The target is a Nudix hydrolase domain-containing protein from Sordariomycetes.

Target sequence: MSRDQVQLHFTLNLPHQVSKVTVGAAILRHDTSYPSILLLKRNTDEKHYPNVFEIPGGKVDATDSTIRDAIIREVAEETQLKVLDIASPLSRIRYTTEKLERTPTGEEKIVKRHALQLSYVVTVEGTEFRVEKKEHSMGIWATRDSLDQIPITSEMRKLVLEALDIAEGI

Starting minibinder sequence: GLSDAEKAELGLRYFDRMAIELTAEEVIRILYLLDLLAAGEITDEQREELRRLIMDMYRRFRPYMEERGGMEEFEEMMRFFQ

The two are predicted to dock like this:
């Protein structure tokens, strides 16, 4: 790689602005010897990661005045739980999606979209959830030990363990 | 003091606690400016914009920090963005 090619490469790697924000809620329960976290199972017909467990959450939309409002809305919509407090932030997740789009000249090209997930430890009133079936098929209270037997992405697993660490050691 | 990269890391550390009171648009813009600061690519105009956004965030989020803790760390961040 020539010196000019190396310089151009580094210049073209400037930060990209995020175009989408999603939120996540790590809902913790302490009614046993070990804390547990609420996970929802993505429906079988989901385009990405069908049948995989994740924390409640979703895309911030135009009705949300703040990140707080988005968290409260998503938790209520997906689980029927009432948020009492939004506490410790968890690690940010940044990702890109690729989408095939047609240019005005009719050429097809891959367009990258940059997304950000902001996740927080959340406390709720009670423990009786009801799953909204549009996006998720079921919910469970998972412990650290049960995570080994749950389909979950490596990134989501790290986030869940971070939340459980907060619940246990702190 | 701190390098731009160190200031960006400090800002990112406190940003998540304050982001709950921000709009998605504010989150996107502040995060972008912090990324530019970390990369050493921030202009003087963008640096002043970041400072104004952080000052606004401080004013709006201060009551929550007093209740939940973290005011000392937040004030430290503010000093570096002056």
């Amino acid at each position: 790689m020539s010196r000019d090619q190396v310089q151009l490469h580094f210049t073209l790697n400037l930060p990209h602005q995020v175009s989408k924000v999603t939120v996540g809620a790590a809902i913790l329960r302490h009614d046993t010897s070990y804390p547990s976290i609420l996970l929802l199972k993505r429906n079988t017909d989901e385009k990405h990661y069908p049948n995989v467990f994740e924390i409640p959450g979703g895309k911030v939309d135009a009705t949300d005045s703040t990140i707080r409002d988005a968290i409260i809305r998503e938790v209520a919509e997906e689980t029927q739980l009432k948020v009492l407090d939004i506490a410790s932030p968890l690690s940010r997740i940044r990702y890109t999606t690729e989408k095939l789009e047609r240019t005005p000249t009719g050429e097809e090209k891959i367009v990258k979209r940059h997304a950000l997930q902001l996740s927080y430890v959340v406390t709720v009133e009670g423990t009786e959830f009801r799953v909204e079936k549009k996006e998720h098929s079921m919910g469970i209270w998972a412990t650290r030990d049960s995570l080994d037997q749950i389909p979950i992405t490596s990134e989501m697993r790290k986030l869940v363990l971070e939340a459980l660490d907060i619940a246990e050691g702190i | 003091g701190l390098s731009d990269a160190e200031k960006a890391e400090l800002g990112l550390r406190y940003f998540d606690r304050m982001a709950i009171e921000l709009t998605a648009e504010e989150v996107i813009r502040i995060l972008y400016l912090l990324d530019l600061l970390a990369a050493g690519e921030i202009t003087d105009e963008q640096r002043e914009e970041l400072r104004r956004l952080i000052m606004d965030m401080y004013r709006r989020f201060r009551p929550y920090m007093e209740e939940r803790g973290g005011m000392e760390e937040f004030e430290e961040m503010m000093r570096f963005f002056q």

Nothing here is measured: all structures and effects on binding are computed predictions.

## Mutant 1: the first helix

The likely effect of p.Asp16Glu, p.Arg17Glu and p.Ile20Leu is that binding gets neither stronger nor weaker. Binder Glu16 keeps the salt bridge to target Arg92 and adds a hydrogen bond to its backbone. Position 17 still rests on target Pro89, and Leu20 adds target Ile86 to its contacts. These additions bring no net gain, so the starting design stays.

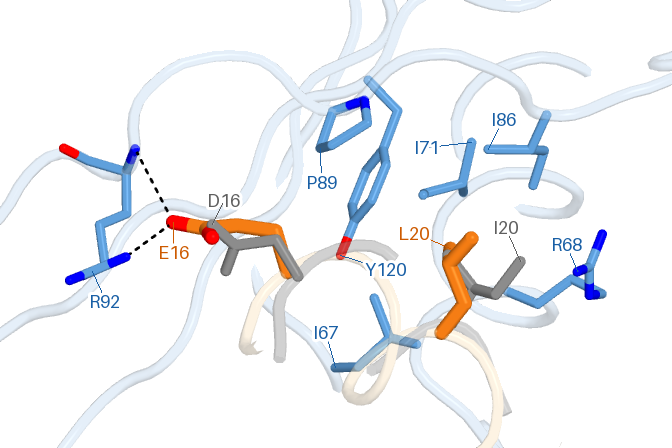
p.Asp16Glu and p.Ile20Leu near target Arg68, Ile86 and Arg92, with old side chains gray, new ones orange and target residues blue. Each close-up shows one of several predicted models, with close polar atoms joined by dashes; the text goes by what most predictions agree on, which may be fewer bonds.

## Mutant 2: the loop and second helix

Here p.Thr23Leu, p.Asp35Gln and p.Leu36Tyr are evaluated, and the result is predicted to bind far more loosely than the starting design. Originally, binder Thr23 grazes target Ser65 and Thr66, Asp35 pairs with target Arg94, and Leu36 lies against target Pro15. Glutamine cannot keep that salt bridge, but the mutant has no reliable placement, so the cause remains uncertain.

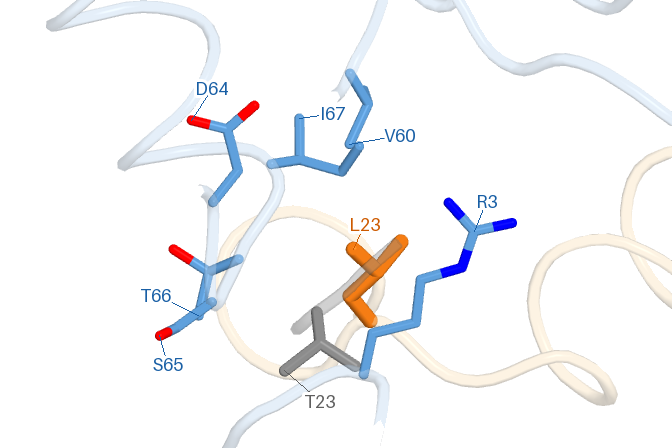
p.Thr23Leu beside target Ser65 and Thr66.

## Mutant 3: acidic side chains

For the binder carrying p.Ile20Glu, p.Tyr32Glu and p.Glu75Asp, predicted association is disfavored relative to the starting design. Binder Glu20 stops packing against target Arg68, Glu32 only brushes target Gln17, and neighboring second-helix contacts disappear. Position 75 stays off the interface. Carboxylates are costly to bury and probably replace these greasy side chains poorly.

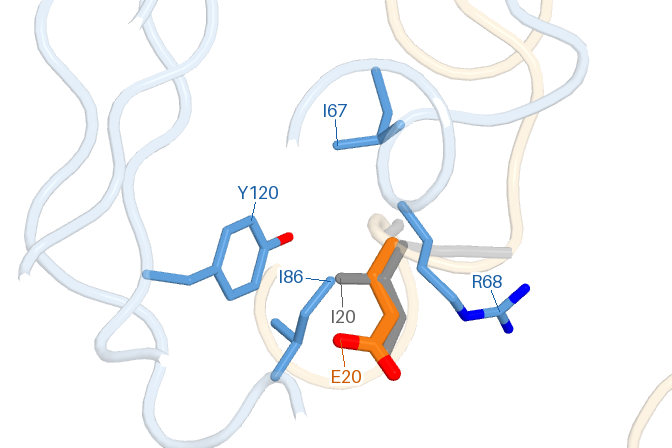
p.Ile20Glu among target Ile67, Arg68, Ile86 and Tyr120.

## Mutant 4: the second and third helices

The expected effect of p.Tyr32Val, p.Leu36Tyr and p.Arg68Trp is weaker binding. Binder Val32 still meets target Gln17, but Tyr36 loses target Pro15. Replacing the binder's Arg68 removes both a repulsion from the target's own Arg68 and a salt bridge to target Asp85. Either lost contact could contribute.

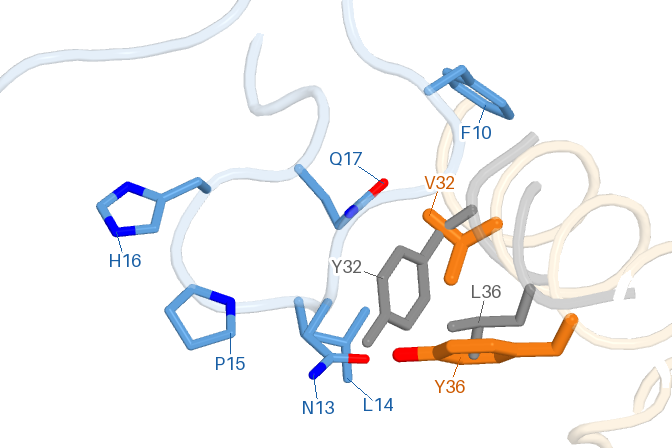
p.Tyr32Val and p.Leu36Tyr near target Leu14, Pro15 and Gln17.

## Mutant 5: two alanines and a leucine

With p.Leu12Glu, p.Ala19Val and p.Ala24Met under evaluation, the model gives a looser binder than the starting design. Binder Glu12 trades packing on target Arg92 for a salt bridge, Val19 reaches target Tyr120, and Met24 keeps target Val21 and Val60. Binder Val27 loses target Leu118, perhaps because the larger residues hold the helices away.

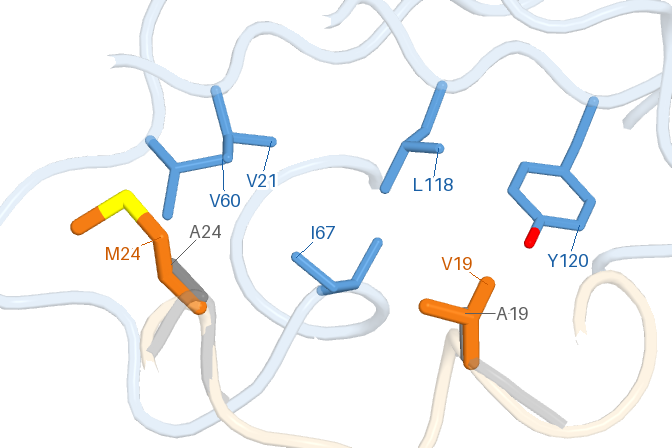
p.Ala24Met and p.Ala19Val near target Val21, Val60 and Tyr120.

## Mutant 6: along the first helix

For the binder carrying p.Leu12Met, p.Ile20Tyr and p.Glu21Leu, predicted association is favored over the starting design. Binder Met12 still packs on target Arg92. Tyr20 spreads onto target Ile67 and Ile86, while Leu21 gives up a salt bridge to target Arg68. Broader nonpolar contact may outweigh that loss, though no mutation is tested alone. All three carry forward into the best design so far.

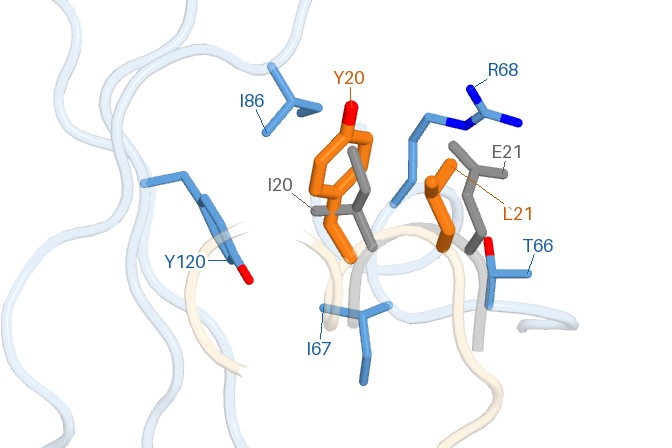
p.Ile20Tyr and p.Glu21Leu near target Ile67, Arg68 and Ile86.

## Mutant 7: positions 10, 20 and 63

The likely effect of p.Leu10Lys, p.Tyr20Ile and p.Pro63Asp is that binding gets stronger. Binder Ile20 releases target Ile67 but retains Arg68, Ile86 and Tyr120, while Lys10 and Asp63 make no lasting contact. The binder shifts, shedding some second-helix packing, and its unchanged Arg13 now hydrogen-bonds to target Ser91 and the Pro89 backbone. This new anchor may explain the gain. The mutant becomes the best design so far.

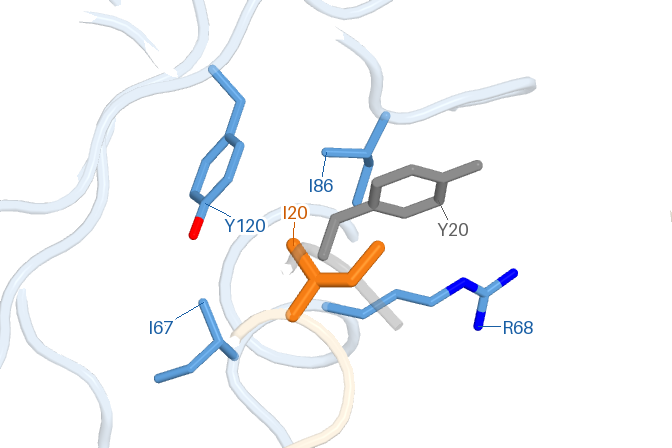
p.Tyr20Ile among target Ile67, Arg68, Ile86 and Tyr120.

## Mutant 8: positions 19, 58 and 80

Evaluating p.Ala19Val, p.Tyr58Trp and p.Phe80Asp gives a predicted looser binder than the best design so far. Binder Val19 presses on target Ile67, which alanine only grazed, but the binder moves and Arg13 loses target Pro89 and Ser91. Positions 58 and 80 hold no target contact, although they could affect the fold.

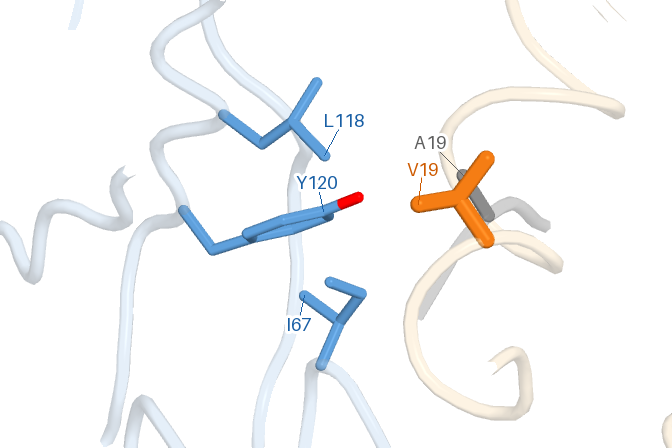
p.Ala19Val near target Ile67, Leu118 and Tyr120.

## Mutant 9: a ring and a proline

For the binder carrying p.Leu31Phe, p.Asp35Gln and p.Ile54Pro, modelled association is disfavored relative to the best design so far. Binder Phe31 leaves target Leu14 for Val18, Arg92, Arg94 and Leu116, and Gln35 gains hydrogen bonds to target His16 and Arg94. However, binder Arg13 again lets go. Pro54, away from the interface, may distort the third helix.

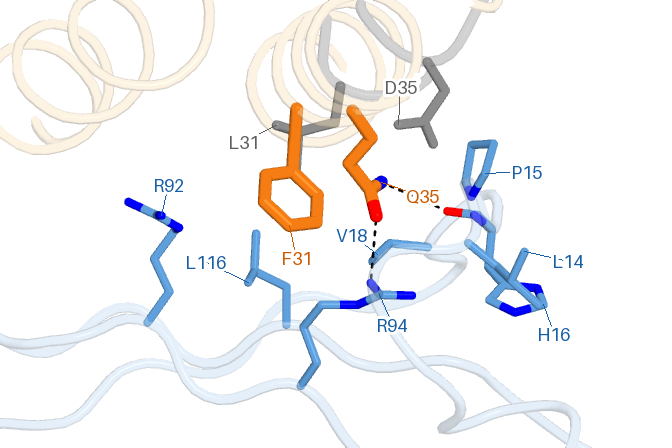
p.Leu31Phe and p.Asp35Gln near target His16, Arg94 and Leu116.

## Mutant 10: the end of the second helix

The expected effect of p.Asp35Met, p.Leu37Ser and p.Met57Ile is essentially unchanged binding. Binder Met35 settles against target His16 and Gln17, Ser37 swaps packing on target Gln7 for a hydrogen bond, and Ile57 makes no steady contact. This edge appears permissive, and the best design so far stands.

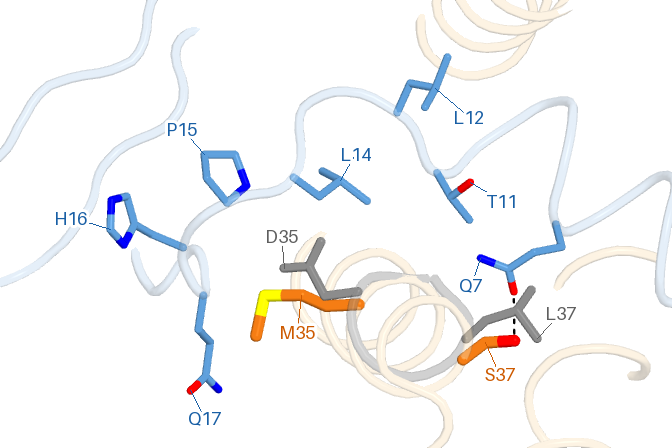
p.Asp35Met and p.Leu37Ser near target Gln7, His16 and Gln17.

## Mutant 11: positions 16, 21 and 34

The combination of p.Asp16Glu, p.Leu21Arg and p.Leu34Met yields a far looser predicted binder than the best design so far. Binder Glu16 preserves aspartate's contacts, but Met34 loses target Phe10 and the binder shifts. Arg21 puts positive charge where leucine grazed target Arg68, so repulsion is possible. The contacts alone hardly explain so large a drop.

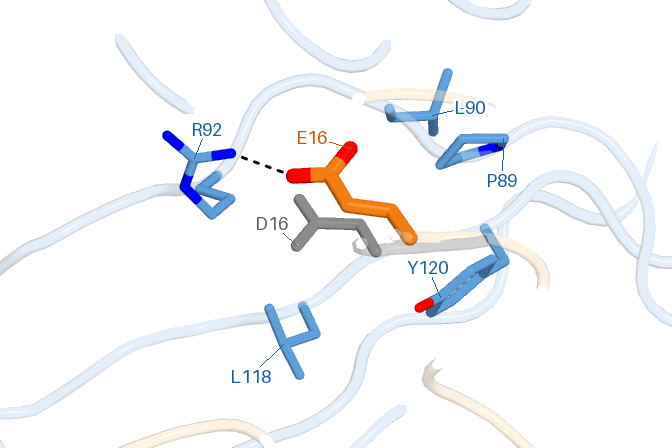
p.Asp16Glu beside target Pro89, Arg92 and Tyr120.

## Mutant 12: positions 12, 28 and 31

For the binder carrying p.Met12Gln, p.Ile28Lys and p.Leu31Val, predicted association is on par with the best design so far. Binder Gln12 keeps target Arg92. Lys28 lies along target Val18 and Val21, much as isoleucine did, and hydrogen-bonds to the target's Ser19 backbone. Val31 loses target Leu14, but a shift restores binder Asp35's salt bridge to target Arg94, possibly compensating. Nothing carries forward.

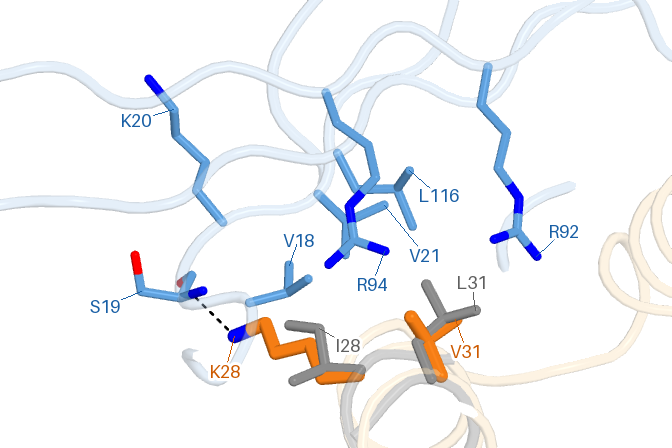
p.Ile28Lys and p.Leu31Val near target Val18, Ser19 and Val21, with the old binder overlaid on the new pose.

## Mutant 13: positions 16, 17 and 64

The likely effect of p.Asp16Glu, p.Arg17Phe and p.Tyr64Arg is that binding gets much weaker. Binder Glu16 keeps its salt bridge, but Phe17 cannot donate arginine's hydrogen bond to the target's Ile86 backbone. Arg64 loses tyrosine's light touch on target Arg68 and Asp85. As the binder shifts, its Arg13 also leaves target Pro89 and Ser91. Losing both arginine anchors plausibly outweighs new second-helix packing.

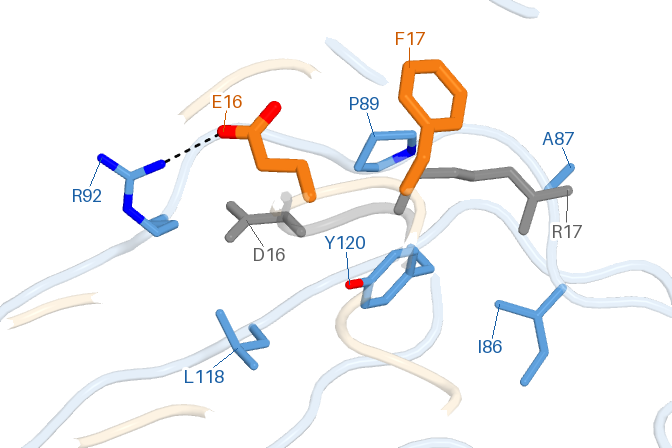
p.Asp16Glu and p.Arg17Phe near target Ile86, Pro89 and Arg92.

## Mutant 14: positions 12, 37 and 54

When p.Met12Gln, p.Leu37Ser and p.Ile54Phe are evaluated, the result is predicted to bind about as tightly as the best design so far, which is retained. Binder Gln12 packs on target Arg92 as methionine does, and Phe54 stays off the interface. Ser37 loses target Gln7, suggesting that this contact is dispensable.

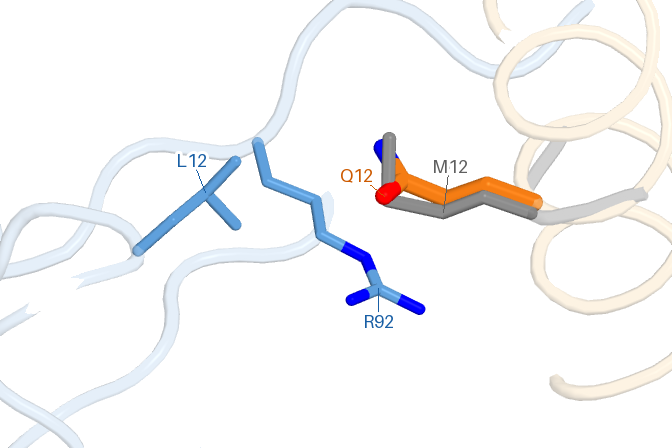
p.Met12Gln near target Leu12 and Arg92.

## Mutant 15: three aromatic side chains

For the binder carrying p.Asp16Trp, p.Ile20Tyr and p.Arg47Trp, computed association is on par with the best design so far. Binder Trp16 sacrifices the salt bridge to target Arg92 but reaches Leu116 and Leu118. Tyr20 regains target Ile67, and Trp47 replaces repulsion from target Arg3 with packing. These gains may offset binder Arg13's loss of target Pro89. The mutations are not kept.

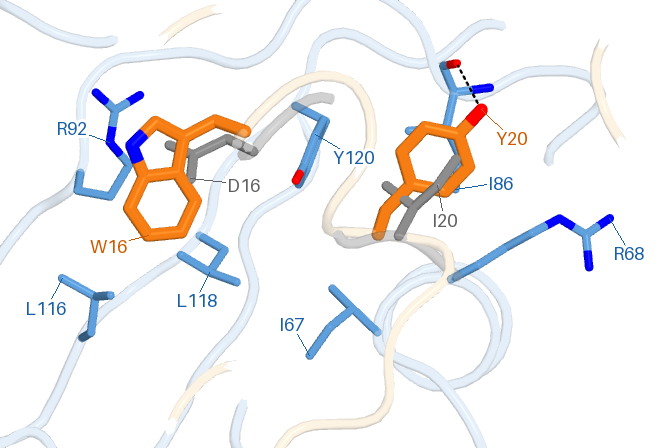
p.Ile20Tyr and p.Asp16Trp near target Ile67, Arg92 and Leu118.

## Mutant 16: three hydroxyl groups

The expected effect of p.Asp16Thr, p.Phe80Tyr and p.Phe81Tyr is weaker binding. Binder Thr16 only hydrogen-bonds to target Arg92, whose charge now pairs with binder Glu9, and the shifted Arg13 loses target Ser91. Positions 80 and 81 contribute little contact. Threonine may fall short because it offers neither an acid's charge nor tryptophan's surface.

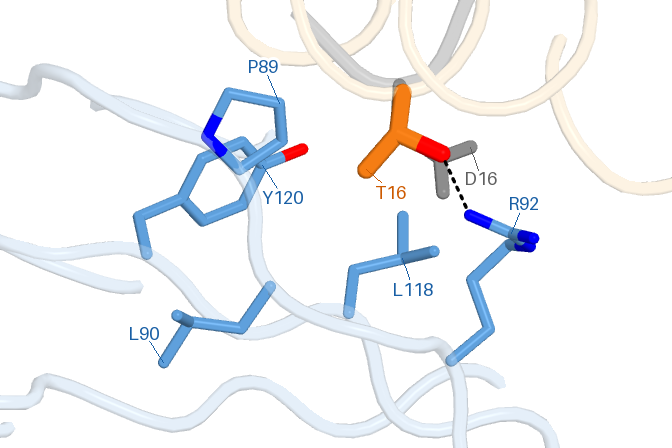
p.Asp16Thr beside target Pro89, Arg92 and Tyr120.

## What the target wants

The best design overall is mutant 7, predicted to bind far better than the start. Its net mutations are p.Leu10Lys, p.Leu12Met, p.Glu21Leu and p.Pro63Asp.

Final sequence: GLSDAEKAEKGMRYFDRMAILLTAEEVIRILYLLDLLAAGEITDEQREELRRLIMDMYRRFRDYMEERGGMEEFEEMMRFFQ

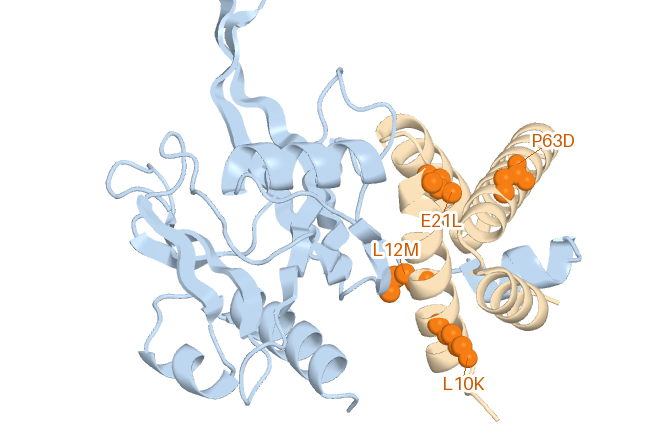
The whole final complex, with the target pale blue, the binder pale orange and side chains that differ from the start as orange spheres.

Because mutations come in groups, preferences at single positions remain inferences. The predictions favor a first helix anchored around target Pro89. Binder Arg13 bonds to that residue's backbone and to target Ser91 and Glu162, Arg17 reaches the target's Ile86 backbone, and Asp16 pairs with target Arg92. Position 20 suits isoleucine, leucine or tyrosine against target Arg68, Ile86 and Tyr120, while backbone hydrogen bonds from binder positions 20 and 22 hold target Arg68 and Ile67.

On the second helix, the predictions favor retaining small Ala24 against target Val21 and Val60, Val27 against target Ile67, a long aliphatic stretch at 28, and Leu34 against target Phe10. Binder Arg68 supplies a salt bridge to target Asp85, while positions 12, 35 and 37 accept some variety.

The predictions disfavor combinations that include an acid at binder position 20, arginine at 21, valine at 19, tyrosine at 36 or proline within the third helix. Extra contacts elsewhere seldom make up for dislodging binder Arg13.